# Building a nanobody against an HNH endonuclease family protein: a mutation-by-mutation walkthrough

The most distinctive thing about this site is a tyrosine just past the end of a helix, with a second tyrosine right behind it. The target is an HNH endonuclease signature motif containing protein from Bacillaceae, and the sequence may be only one domain of it. The binder is a nanobody. All structures and outcomes here were computed by a structure prediction model, and nothing was measured at the bench.

Target sequence: MKFYQLKRKKKKHKISEVERDRCKSYFYYGCAYCGLSEIDHFKVNNQKLHLDHVDPSGANDLSNNVPACKSCNSSKGTNSLYSWYLNKSFYRLERYDLLLKWLNEDYKIALE

Starting nanobody: EVQLVESGGGLVQAGGSLRLSCVASGIKYSSAYMAWYRQPPGNERDWVATITFGRTKYADSVKGRFTVSRDNAKNTLYLQMNSLEPEDTATYYCWDALYEIWGQGTLVTVSS

Predicted structure:
Amino acid sequence: MKFYQLKRKKKKHKISEVERDRCKSYFYYGCAYCGLSEIDHFKVNNQKLHLDHVDPSGANDLSNNVPACKSCNSSKGTNSLYSWYLNKSFYRLERYDLLLKWLNEDYKIALE
Amino acid sequence: EVQLVESGGGLVQAGGSLRLSCVASGIKYSSAYMAWYRQPPGNERDWVATITFGRTKYADSVKGRFTVSRDNAKNTLYLQMNSLEPEDTATYYCWDALYEIWGQGTLVTVSS
């Protein structure tokens, strides 16, 4: 299992609507953690998926943001990705691998 | 103005094939996430297939029979439908997640 790469503290960055769309698109317009679709999330919560900081003290840009449902965002809180996610009943290796690919490299495909 | 236009629908006998097209016009940014939905007569619109960043997913009812693909040079999304069954009868819609728009639909009727 690959470890999340250490990131330097970064200056604040505004995520554009296009970048937000590309981020959600990368994760099939669903929660990056549990896979709940944005459409189904909206039916229950009357909200679209929010972009969640994976590392709460990390960068304020796409390199540290993934779409998350309200439930996963609340459950994870300020815990690290690895310690939190590995113990979840909805954990899947393919989702974890996709998260790591995004956080380490693939977020760059979404940048304007 | 961004528009999606579906075509390729028609009447086909069970076991037959059709290829649907969805042409996008007026776009500034190429959407990564596009999908096909269908609405059977008297029923809700159901998800059929998704393509995002070259990755695909399918509803269980169509897996192995339908293939979604795209041609970015033509701004066109395709749905190849093989081994058609009467239960596939529906109006088929394409969806673009970035612009949050539907096409007007193309009717597919599969006769027994």

Numbering runs sequentially along each chain, so it won't match the usual antibody schemes. The two tyrosines are the target's Y28 and Y29. The helix before them supplies V18, D21, R22, S25 and Y26, and K48 sits on a separate loop. In the starting model, CDR1 and CDR2 covered most of this surface, while CDR3 reached Y29, D21 and K48.

## 1. A32→Y, T52→G

In CDR1, the binder's A32 only grazed the target's S25. In CDR2, T52 hydrogen-bonded to the backbone of S25 and packed against Y28. Y99→N, in CDR3, changed a residue with no steady contact. Against the target, this trio was predicted to make for a worse binder, so the parent stayed. Y32 packed on R22 and its backbone bonded to D21, but G52 touched nothing steadily. Glycine has no side chain to replace threonine's bond, which may have contributed.

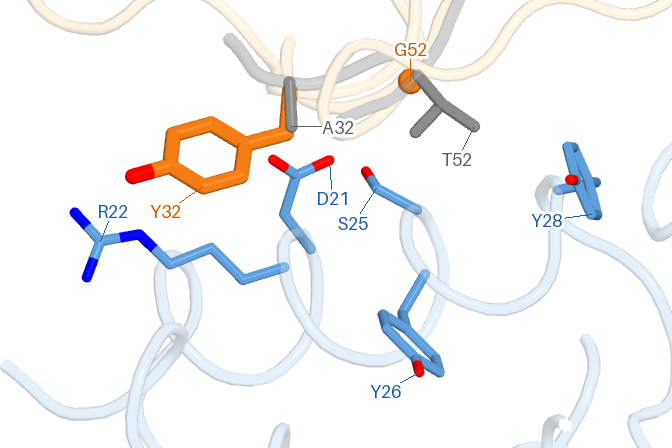
A32→Y and T52→G near the target's D21, R22, S25, Y26 and Y28, with old side chains gray, new ones orange and target residues blue. Throughout, dashed lines are the polar contacts of just the one model drawn; only those that persist from model to model count as bonds in the text.

## 2. A32→F, Y33→F, K57→R

The parent's A32 still made little contact. Its neighbor Y33 packed on the target's S25, Y28 and Y29, and K57 in CDR2 lay against Y28. In the event of these three mutations, affinity for the target would probably increase, and the candidate became the parent. F32 now packed on R22, while F33 and R57 kept the contacts of the residues they replaced. The added ring contact at 32 may have helped, but the three were never separated.

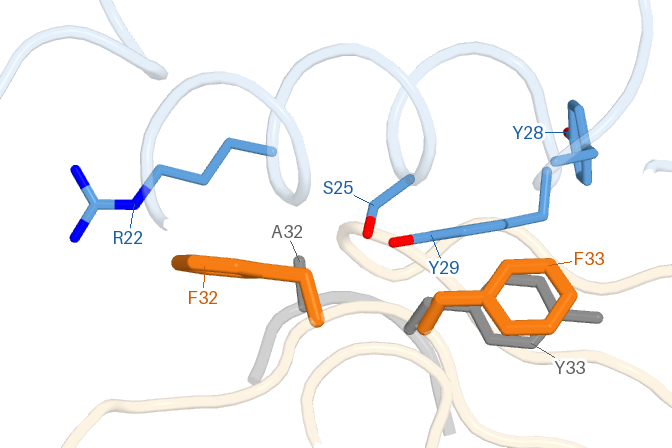
A32→F and Y33→F beside the target's R22, S25, Y28 and Y29.

## 3. A97→G

A97, in CDR3, packed its small side chain on the target's Y29. What A97→G produced, where the target is concerned, was much weaker predicted binding, and the parent was kept. G97 formed a backbone hydrogen bond to Y29 instead. Glycine gives up the methyl group and makes a loop more flexible, which may be the cost, though the contacts alone don't account for so large a drop.

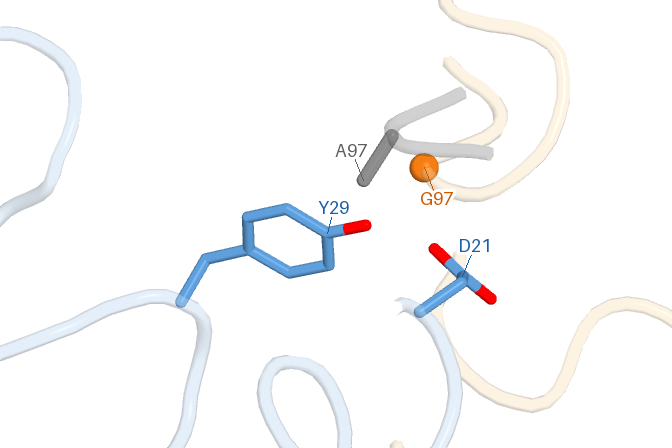
A97→G near the target's D21 and Y29.

## 4. F32→Q, T52→S

F32 packed on the target's R22. T52 bonded through its side chain to the backbone of S25 and packed on S25 and Y28. F32→Q with T52→S against the target: strongly unfavorable, by prediction, so neither was carried forward. Q32 made only faint contact, whereas S52 kept the bond to S25. F33 and R55 even gained bonds to S25, so the contacts don't explain the size of the loss.

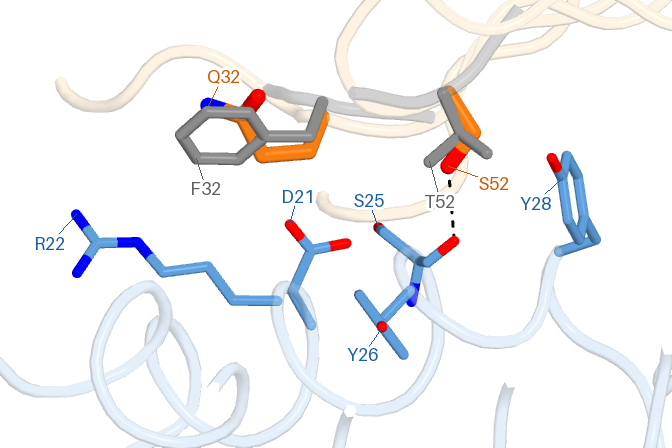
F32→Q and T52→S near the target's D21, R22, S25, Y26 and Y28.

## 5. F53→V

F53, in CDR2, packed its ring across the target's R22, S25, Y26 and I109. With F53→V in place, binding to the target was predicted to be far weaker than for the parent, which therefore stayed. The model found no dependable pose, so there are no new contacts to read. Valine is greasy too, but smaller and without a ring, so it probably couldn't cover the same surface.

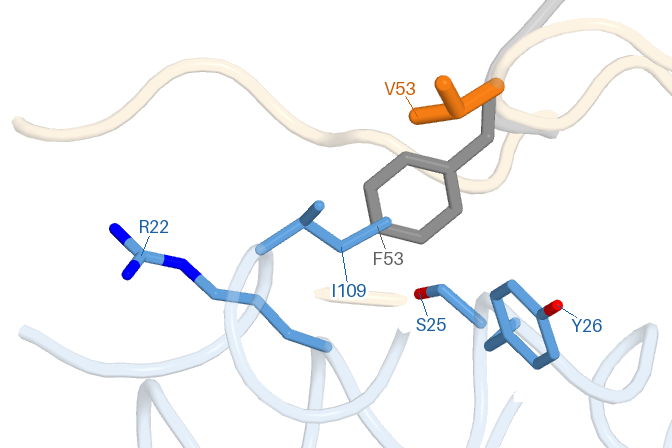
F53→V, laid onto the earlier design's pose, with the target's R22, S25, Y26 and I109.

## 6. R55→W, R57→F

Both arginines are in CDR2. R55 hydrogen-bonded to the backbone of the target's Y26 and to Y28, and packed on both. R57 packed on Y28. Against the target, the pair was predicted to make for a much worse binder, and the parent held. No trustworthy pose came back. Two positive charges went at once, along with the arginine's bonds, and that is a plausible cause, though this candidate can't divide the blame.

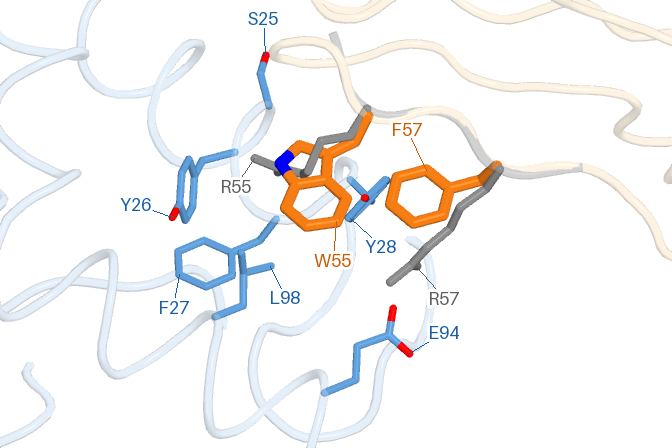
R55→W and R57→F, laid onto the earlier design's pose, with the target's S25, Y26, F27, Y28, E94 and L98.

## 7. E100→Y

E100, in CDR3, formed a salt bridge with the target's K48. In the event of E100→Y, affinity for the target would probably increase, and the mutation was carried forward. Y100 packed on K48 in place of the salt bridge. Elsewhere, the binder's Y29 packed on and bonded to D21, and S31 also bonded to D21. A ring can lie against lysine's long carbon chain, so packing may have made up for the lost charge pair.

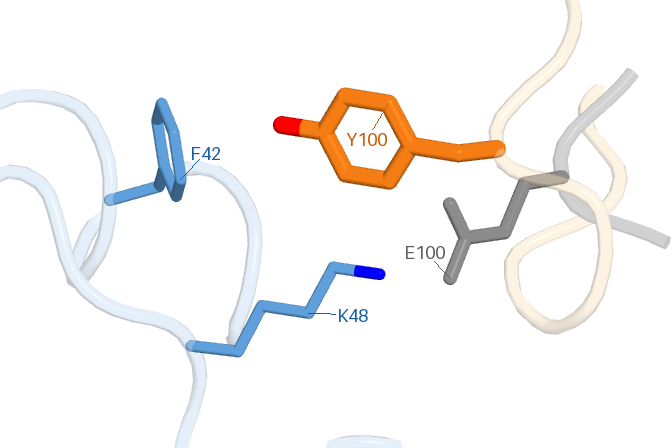
E100→Y near the target's F42 and K48.

## 8. F32→N, R57→L

F32 still packed on the target's R22. R57 packed on Y28 and, in this parent, formed a salt bridge with E94. What the two mutations produced, where the target is concerned, was much weaker predicted binding, so the parent didn't change. N32 bonded to D21 and L57 stayed on Y28, but Y29 and S31 lost their D21 contacts. Leucine has no charge to offer E94, which may be part of the loss.

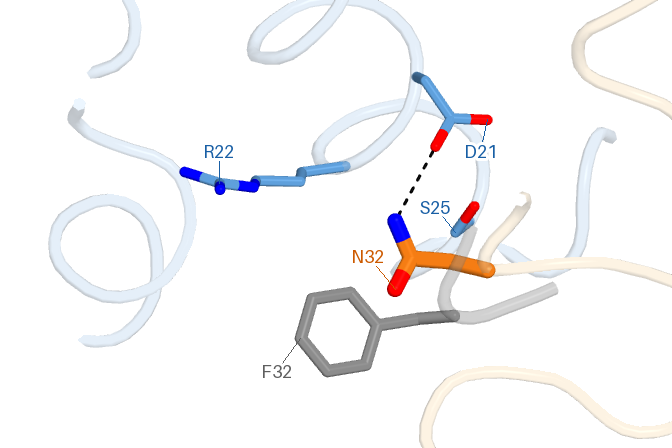
F32→N near the target's D21, R22 and S25.

## 9. S31→R, T52→S

S31, in CDR1, hydrogen-bonded to the target's D21 and S25. T52 again held the backbone of S25 and packed on S25 and Y28. S31→R with T52→S against the target: no real effect, by prediction, and the parent was retained. R31 only skimmed D21, while S52 kept its bond to S25 and its packing on Y28. Serine has the same hydroxyl as threonine, which probably explains why that contact survived.

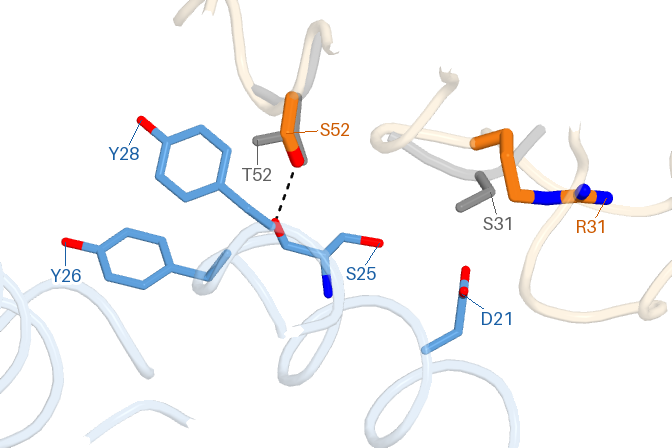
S31→R and T52→S near the target's D21, S25, Y26 and Y28.

## 10. Y29→L, F53→R

The binder's Y29, in CDR1, packed on the target's V18 and D21 and bonded to D21. F53 packed on S25, Y26 and I109. With both mutations in place, binding to the target was predicted to be far weaker than for the parent, which stayed. The model offered no reliable pose. Each swap removed an aromatic ring, and leucine can't hydrogen-bond to D21 through its side chain. Either loss could matter.

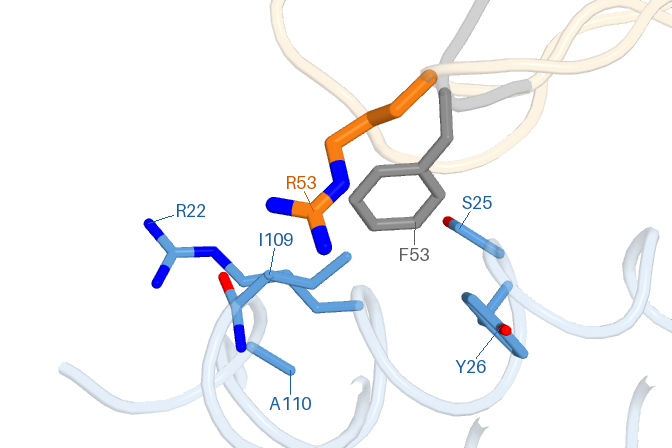
F53→R, laid onto the earlier design's pose, with the target's R22, S25, Y26, I109 and A110.

## 11. R55→Y, R57→Y, Y100→M

R55 held the backbone of the target's Y26 and bonded to Y28. R57 packed on Y28 and paired with E94, and Y100 packed on K48. Against the target, this trio was predicted to make for a much worse binder, and none of it was kept. Again there was no pose to trust. Losing both positive charges is a likely contributor, but three changes at once leave the shares unknown.

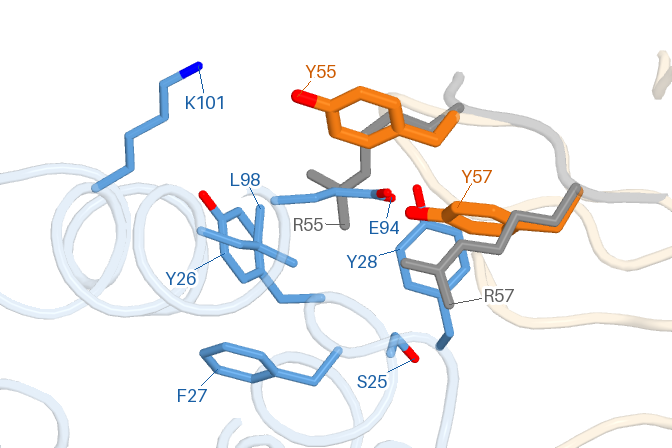
R55→Y and R57→Y, laid onto the earlier design's pose, with the target's S25, Y26, F27, Y28, E94, L98 and K101.

## 12. F32→E, F53→Y

F32 packed on the target's R22, and F53 on S25, Y26 and I109. In the event of this pair, affinity for the target would probably increase, and the candidate became the parent. E32 barely made contact. Y53 kept all of F53's packing and added a side-chain hydrogen bond to the backbone of R22. That extra bond from tyrosine's hydroxyl is the clearest visible gain, though the two mutations weren't tested apart.

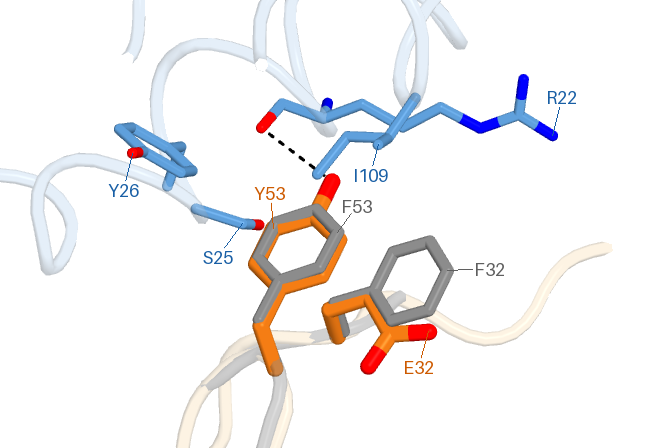
F32→E and F53→Y near the target's R22, S25, Y26 and I109.

## 13. Y29→R, E32→Y

The binder's Y29 packed on the target's V18 and D21 and bonded to D21. E32 made only faint contact with D21 and S25. What this pair produced, where the target is concerned, was weaker predicted binding, so the parent stayed. R29 kept V18 but lost D21, despite its opposite charge. Y32 packed on R22, while S31 lost its bonds to D21 and S25. The lost hydrogen bonds probably outweighed the new packing.

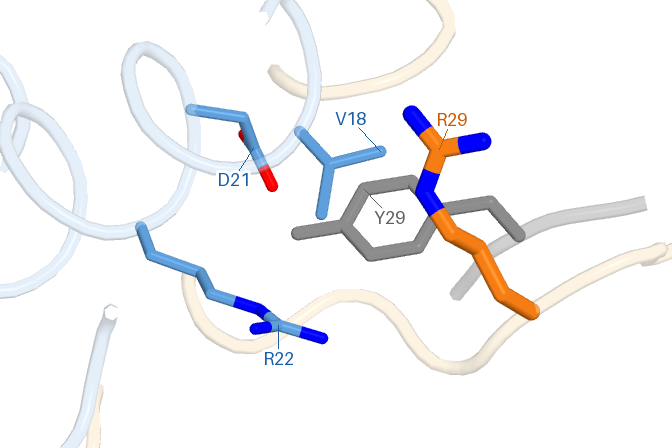
Y29→R near the target's V18, D21 and R22.

## 14. E32→G, A97→M

E32 was still a marginal contact, and A97 packed on the target's Y29. E32→G with A97→M against the target: strongly unfavorable, by prediction, and the parent remained. No confident placement emerged. Methionine is much bulkier than alanine and may not have fitted against Y29, but the glycine at 32 can't be ruled out as a cause.

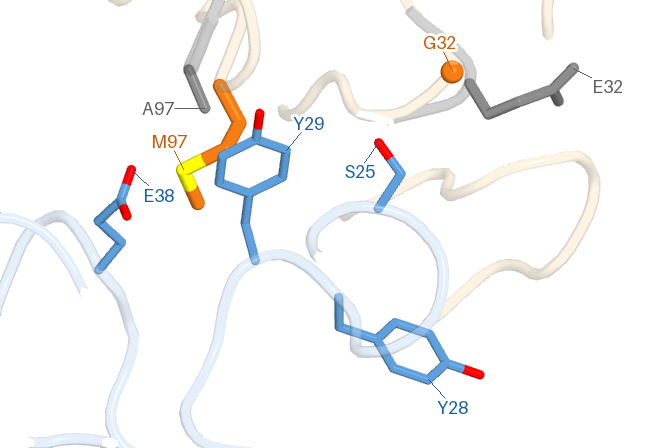
E32→G and A97→M, laid onto the earlier design's pose, with the target's S25, Y28, Y29 and E38.

## 15. R57→K, Y100→F

R57 packed on the target's Y28, and Y100 on K48. With these two in place, binding to the target was predicted to be about the same as for the parent, which was kept. K57 stayed on Y28, and F100 packed on F42 as well as K48, though R55 lost its bond to Y28. Both swaps were conservative, one keeping the positive charge and the other the ring, which fits the small effect.

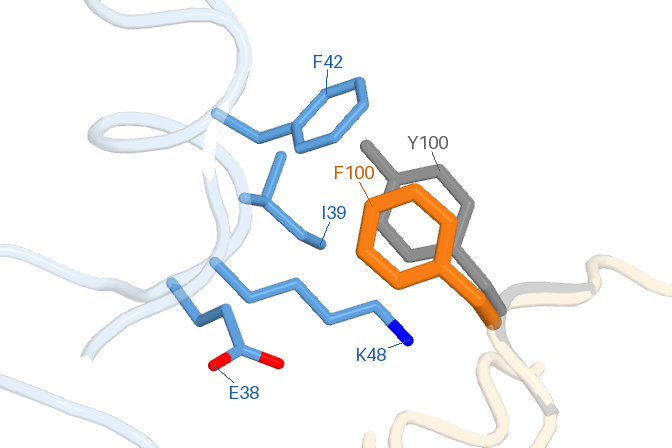
Y100→F near the target's E38, I39, F42 and K48.

## 16. R55→Y

R55 bonded to the backbone of the target's Y26 and to Y28, and packed on both. Against the target, R55→Y alone was predicted to make for a much worse binder, so the arginine stayed. The model gave no usable pose. Tyrosine can hydrogen-bond, but it is uncharged and shorter in reach, so it probably couldn't replace both of arginine's bonds.

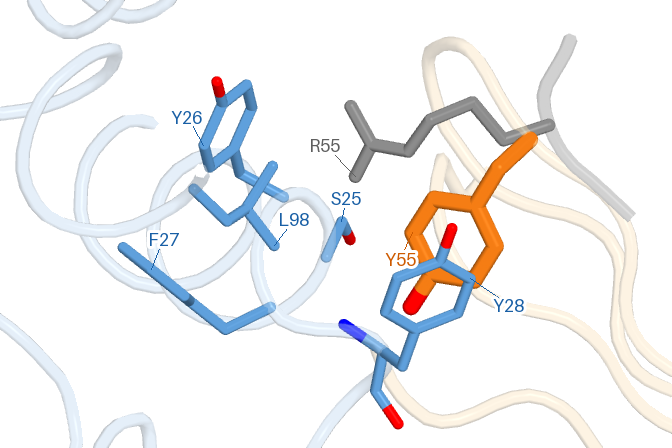
R55→Y, laid onto the earlier design's pose, with the target's S25, Y26, F27, Y28 and L98.

## 17. Y29→D, R55→L, Y100→I

The binder's Y29 contacted the target's V18 and D21, R55 held Y26 and Y28, and Y100 packed on K48. In the event of all three mutations, affinity for the target would probably decrease sharply, and the parent was unchanged. No pose could be relied on. D29 would put a negative charge near the negative D21, and leucine can't make arginine's bonds, so both are suspects.

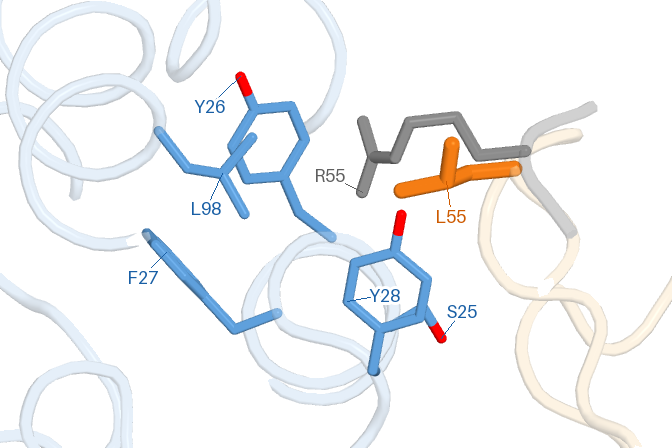
R55→L, laid onto the earlier design's pose, with the target's S25, Y26, F27, Y28 and L98.

## 18. T52→I, L98→N, Y100→F

T52 bonded to the backbone of the target's S25 and packed on S25 and Y28. L98, in CDR3, packed on D21, and Y100 on K48. What the trio produced, where the target is concerned, was much weaker predicted binding, and the parent stood. The model again reached no firm pose. Isoleucine has no hydroxyl to hold S25, a probable factor. Y100→F had been tolerated alongside R57→K, so suspicion falls more on the other two.

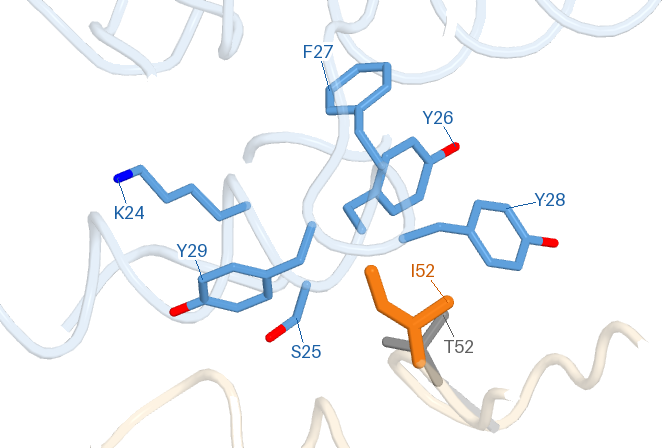
T52→I, laid onto the earlier design's pose, with the target's K24, S25, Y26, F27, Y28 and Y29.

## The best design and what this target wants

The overall best was the parent from candidate 12, which carries A32→E, Y33→F, F53→Y, K57→R and E100→Y. Its predicted binding was far stronger than the starting design's.

Final nanobody: EVQLVESGGGLVQAGGSLRLSCVASGIKYSSEFMAWYRQPPGNERDWVATITYGRTRYADSVKGRFTVSRDNAKNTLYLQMNSLEPEDTATYYCWDALYYIWGQGTLVTVSS

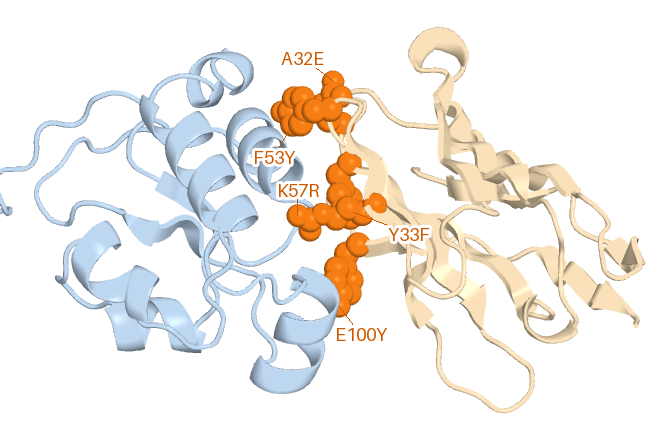
The whole final complex, with the target pale blue, the binder pale orange and the side chains that differ from the start as orange spheres.

The predictions favor a CDR2-centered interface. Position 55 wants arginine for Y26 and Y28: tyrosine failed there alone, and tryptophan and leucine failed in groups. Position 53 wants a large aromatic, preferably tyrosine, and valine failed there alone. Position 52 seems to want a small hydroxyl side chain for the backbone of S25. At 57, keep a positive charge against Y28, since every uncharged replacement sat in a losing group.

In CDR3, position 100 favors an aromatic over K48, and position 97 favors alanine against Y29, with glycine clearly worse and methionine doubtful. L98 is best left alone, on thinner evidence. In CDR1, keep Y29 for V18 and D21, as all its replacements came in losing groups. Phenylalanine at 33 works, though its own share is unknown. Position 32 remains unsettled: glutamate is in the best design, yet it hardly touches the target.